Researcher: An arginine stands out on the target, with the binder's side chains gathered around it. The target is a glutathione peroxidase from Bacteroidota: MGFHDLKAISAQGDTVRMDRFRGMKVLVVNTASECGYTPQYQQLQELYSTYKDRGLVVLAFPSNDFGGQEPGSNEEVVAFCESRYAVTFPIMGKVHVTGTRQDPVFRWLTSREENGKLEVEMDWNFRKFLIDEEGRLVTTFAPATSPLDPAILDHLGPAE

The starting design is a 73-residue minibinder: QRSYKDVFKSEEEFEEFAKQEKEVARESIKNLRAKGMTKEQLREKMRKIYKDMPGGFGQNFYRFELEAIDELQ

Modeller: That is the target's R84, which forms salt bridges with binder residues E21 and E65. All structures and effects on binding here are computed predictions, and none is measured.

Researcher: Call the best design so far the parent sequence. Would E to Y at position 65 leave the binder binding any differently?

Modeller: Yes, more weakly, by prediction. E65, on the binder's third helix, pairs with target R84, whereas the tyrosine mutant cannot be placed reliably on the target. A bulky neutral ring is probably a poor substitute for a carboxylate beside that positive charge. E65 stays.

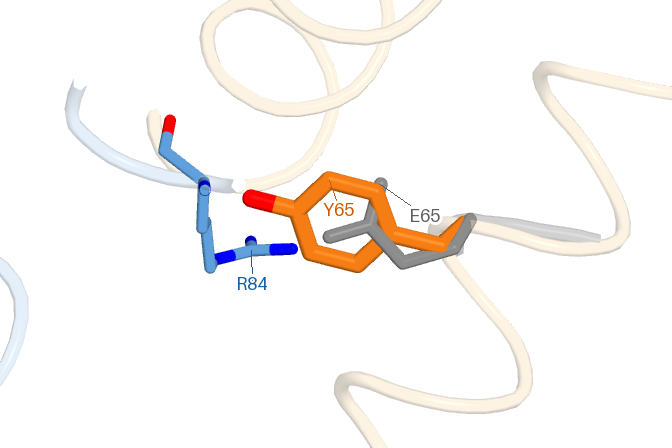
E to Y at position 65 near target R84, overlaid on the parent's pose, with the old side chain gray, the new one orange and the target blue. The close-ups each come from a single predicted structure, whose polar contacts are dashed; the text counts only contacts that most of the models share.

Researcher: If F to I at position 57 were made, would binding suffer?

Modeller: No, predicted binding would actually improve. On the third helix, phenylalanine lies against the target loop at E34, C35 and G36. Isoleucine keeps E34 and C35, while binder Q20 gains a hydrogen bond to target Q42 and binder E21 settles against target Y85. The smaller side chain may let the binder seat better. I57 joins the parent sequence.

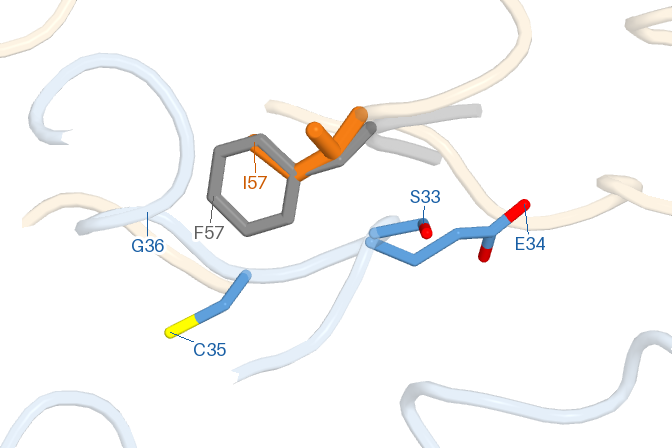
F to I at position 57, with target E34, C35 and G36.

Researcher: Does S to Y at position 28 hurt binding?

Modeller: Yes, it is predicted to hurt badly. This first-helix serine hydrogen-bonds to the backbone of target S83 and rests against R84. The mutant has no dependable bound arrangement, which suggests that the ring is too large for so close an approach. S28 stays.

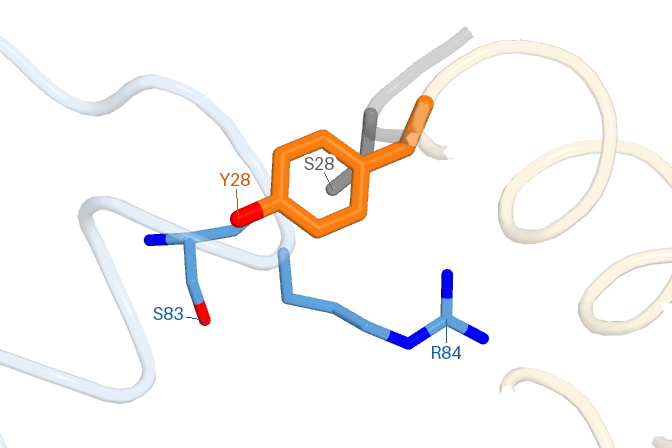
S to Y at position 28, with target S83 and R84.

Researcher: How would you rate D to H at position 52?

Modeller: Beneficial, according to the prediction. The aspartate, in a binder loop, puts a negative charge near target E76. Histidine lies against that glutamate instead, and binder G58 regains a backbone hydrogen bond to target E34 seen in the starting design. Relief of charge repulsion is the likely reason. H52 is carried forward.

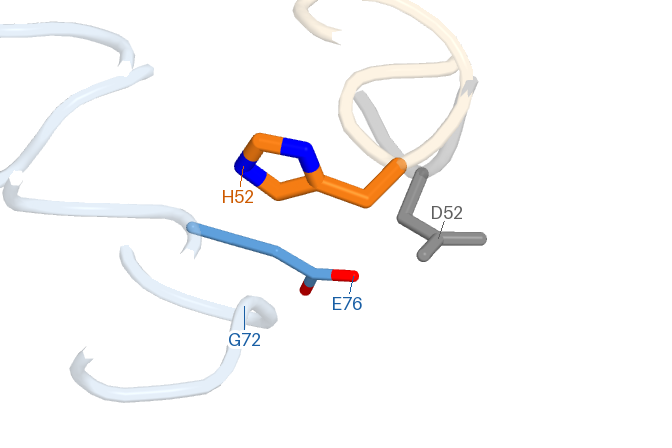
D to H at position 52, with target G72 and E76.

Researcher: Would Q to S at position 20 make the binder bind any differently?

Modeller: No, essentially no differently, as modelled. From the first helix, glutamine hydrogen-bonds to target Q42 and the backbone of P39, while the shorter serine only grazes Q42. Those bonds seem to add little, perhaps because water serves as well. The parent sequence keeps Q20.

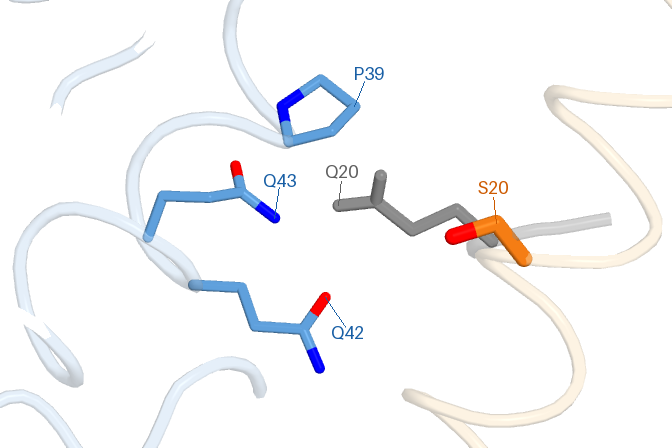
Q to S at position 20, with target P39, Q42 and Q43.

Researcher: If G to N at position 58 were made, would binding suffer?

Modeller: Yes, predicted binding would suffer greatly. The backbone of this third-helix glycine hydrogen-bonds to target E34, and with asparagine the binder's placement becomes uncertain. There is probably little room for a side chain where the helix meets the target loop. G58 stays.

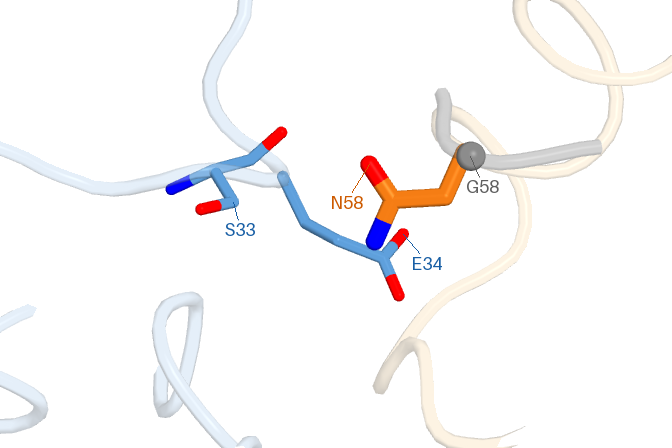
G to N at position 58, overlaid on the parent's pose, with target S33 and E34.

Researcher: Does F to Y at position 61 hurt binding?

Modeller: Yes, it hurts computed binding. Either ring reaches from the third helix to target T38, F80 and R84, so the contacts do not explain the difference. One possibility is that the added hydroxyl is buried without a partner. F61 stays.

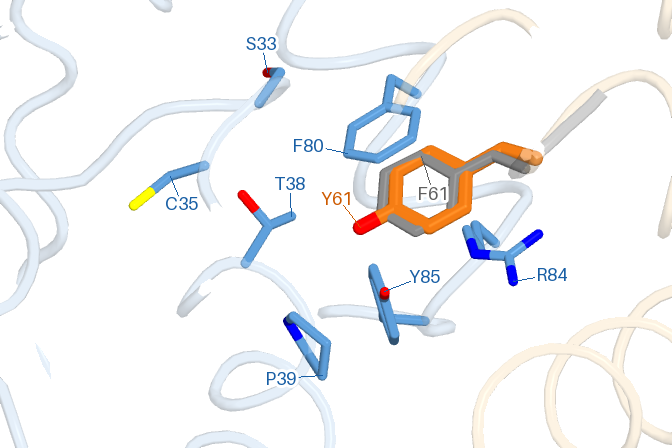
F to Y at position 61, among target residues including T38, F80 and R84.

Researcher: Rate G to F at position 56.

Modeller: Strongly beneficial, the prediction says. Yet both residues, near the start of the third helix, only brush target E34. Elsewhere, binder Q1 gains a hydrogen bond to the E34 backbone, but the contacts hardly account for so large a gain. Replacing a flexible glycine may steady the helix. F56 enters the parent sequence.

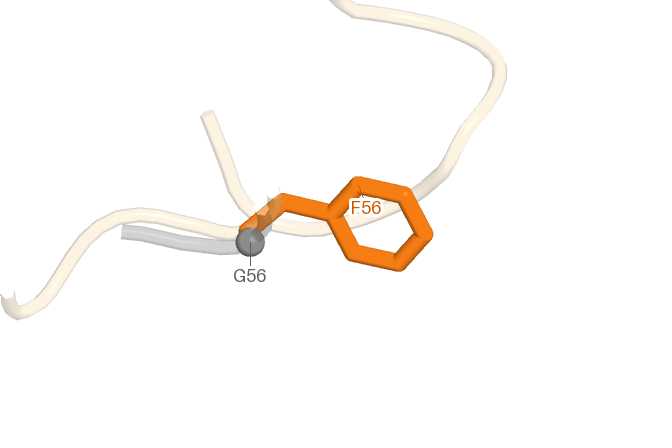
G to F at position 56, with no target residue close enough to be drawn.

Researcher: Would G to R at position 58 change how the binder binds?

Modeller: Yes, it is expected to bind far more weakly. Where glycine offers a backbone hydrogen bond, arginine presses against target S33 and E34 and forms a salt bridge with E34. However, binder Q1 loses its bond to target E34, binder H52 its packing with target E76, and binder M53 its contact with target S33. Making room for a side chain seems to cost more than the salt bridge returns. G58 is kept.

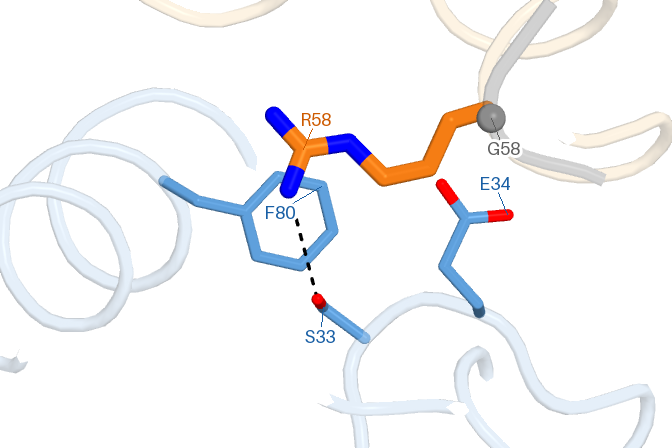
G to R at position 58, with target S33, E34 and F80.

Researcher: With Q to H at position 1, would binding suffer?

Modeller: No, it would hold steady in the prediction. The binder's terminal glutamine hydrogen-bonds to the backbone of target E34, and histidine makes no lasting contact. That bond therefore looks dispensable, and is unlikely to explain the gain from F56. Q1 remains.

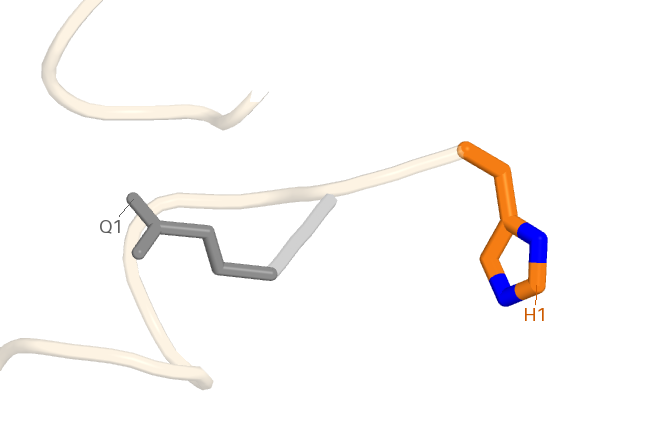
Q to H at position 1, with the old binder overlaid on the new pose and no target residue near enough to draw.

Researcher: Does I to F at position 49 hurt binding?

Modeller: Yes, modelled binding falls sharply. Isoleucine, on the second helix, sits against target F80. Phenylalanine touches A79 as well, and binder Q20 gains hydrogen bonds to target Q42 and the P39 backbone. These added contacts do not explain the loss, though the larger ring may fit awkwardly against the target helix. I49 stays.

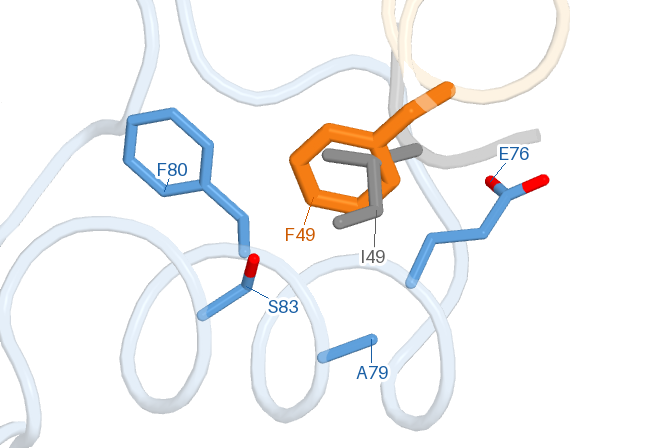
I to F at position 49, with target E76, A79, F80 and S83.

Researcher: How does F to Q at position 17 rate?

Modeller: Harmful, going by the prediction. This first-helix phenylalanine rests on target P39. Glutamine still touches P39 and adds a hydrogen bond to the backbone of target G36, but binder F8 loses its contact with G36. Aromatic rings pair well with proline, and the polar bond probably cannot make up for poorer nonpolar packing. F17 stays.

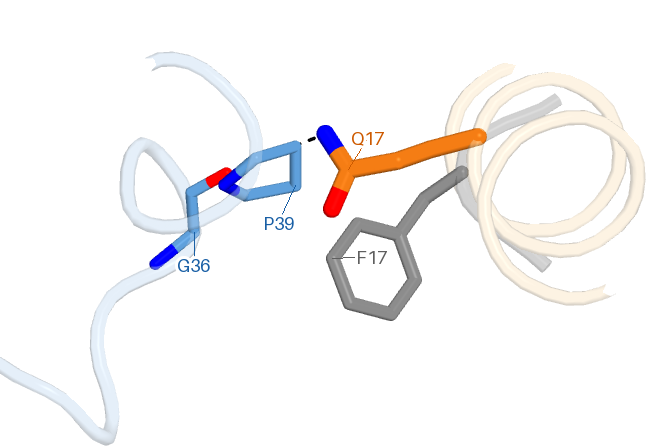
F to Q at position 17, with target G36 and P39.

Researcher: Would the mutant with K to Y at position 45 bind any differently from the parent sequence?

Modeller: No, predicted binding is much the same. The second-helix lysine scarcely reaches target S83, whereas tyrosine lies against it. Extra contact here, apparently at the rim of the interface, seems to bring little. K45 remains.

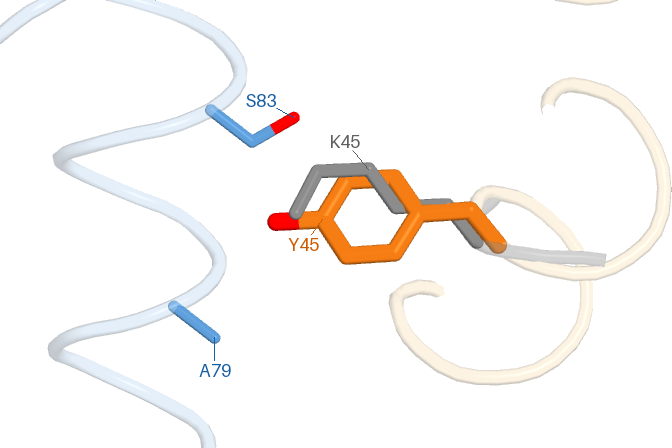
K to Y at position 45, with target A79 and S83.

Researcher: If R to K at position 63 were made, would binding suffer?

Modeller: No, it is expected to hold steady. Neither side chain at this third-helix position keeps in contact with the target, and the positive charge is preserved. Binder Q20 picks up its hydrogen bond to target Q42, to no evident benefit. R63 remains.

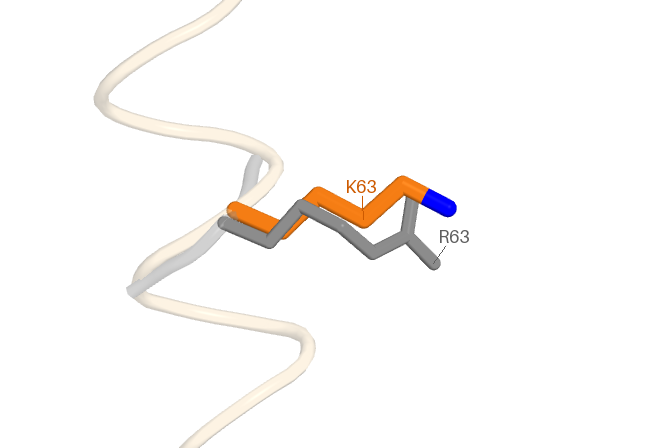
R to K at position 63, with no target residue close enough to be drawn.

Researcher: Does G to R at position 55 hurt binding?

Modeller: No, computed binding is essentially unchanged. Arginine preserves this loop position's backbone hydrogen bond to target E34, leans on that residue, and bonds to the backbones of target G67 and G68. Binder Q20 gains its bond to target Q42, while binder Q1 loses its bond to target E34. There seems to be room here, but restraining a long side chain may offset the new contacts. G55 remains.

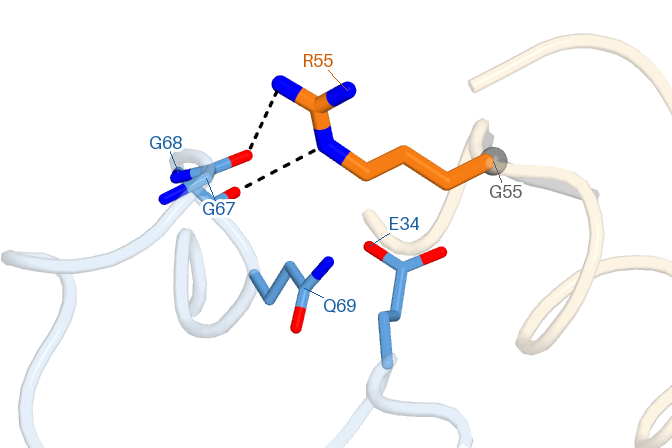
G to R at position 55, with target E34, G67, G68 and Q69.

Researcher: Rate K to T at position 45.

Modeller: Neutral, by prediction. Lysine's glancing contact with target S83 disappears with the shorter threonine. Taken with the tyrosine mutant, this suggests that little depends on this position reaching the target. The parent sequence is unchanged.

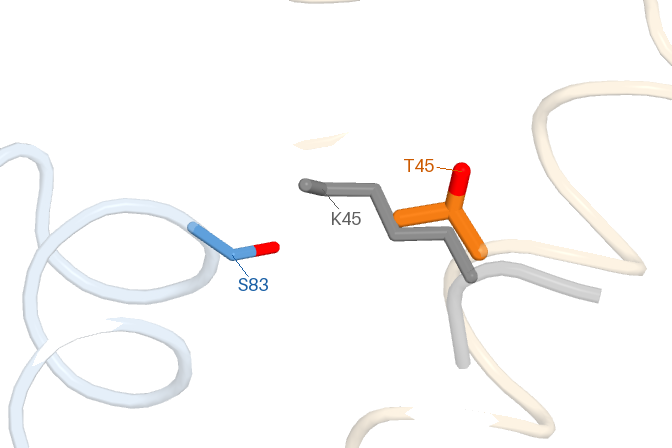
K to T at position 45, with target S83.

Researcher: Would S to A at position 28 leave binding any different?

Modeller: No, essentially no different, as modelled. Alanine gives up the hydrogen bond to the backbone of target S83 but still nestles against R84. Since tyrosine fares so much worse, small size probably matters more here than the hydroxyl. S28 is retained.

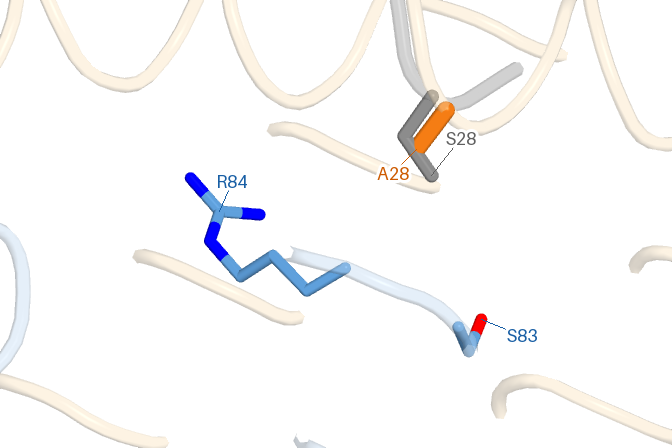
S to A at position 28, with target S83 and R84.

Researcher: Which design comes out best overall?

Modeller: The one combining three replacements: F to I at position 57, D to H at position 52 and G to F at position 56. It is predicted to bind far better than the starting design, with a confidently modelled interface in which binder H52 also hydrogen-bonds to target E76. Its sequence is: QRSYKDVFKSEEEFEEFAKQEKEVARESIKNLRAKGMTKEQLREKMRKIYKHMPGFIGQNFYRFELEAIDELQ

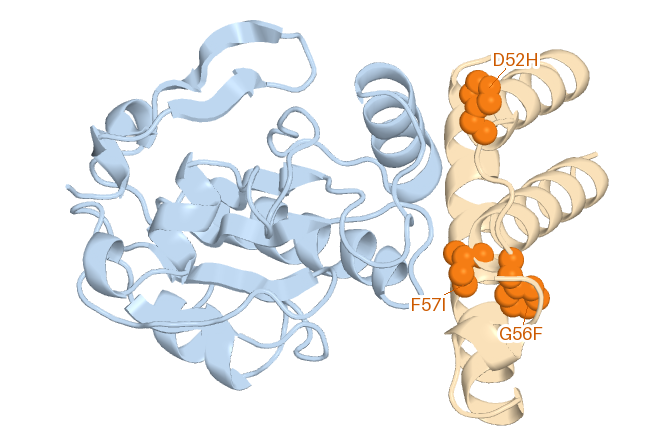
The whole final complex, with the target pale blue, the binder pale orange and the side chains that differ from the start as orange spheres.

Researcher: What does this target want from a binder?

Modeller: Around target R84, the predictions favor glutamate at binder position 65 and a small residue, serine or alanine, at 28. They favor nonpolar side chains of the right shape on the surrounding surface: binder F17 on target P39, I49 on target F80, F61 among target T38, F80 and R84, and I57 on target E34 and C35. Binder E21, V24, Y50 and M53 also line the interface, though no mutant tests them.

Beside target E76, the predictions prefer histidine to a negative charge at binder position 52. Near target E34, they favor glycine at binder position 58 and phenylalanine over glycine at 56, while 55 accepts glycine or arginine. Binder positions 1, 20, 45 and 63 tolerate the replacements tried.

On the binder, they advise against larger rings at 28 and 49, tyrosine at 65, added polarity at 17 and 61, and a side chain at 58, even one that offers a new salt bridge.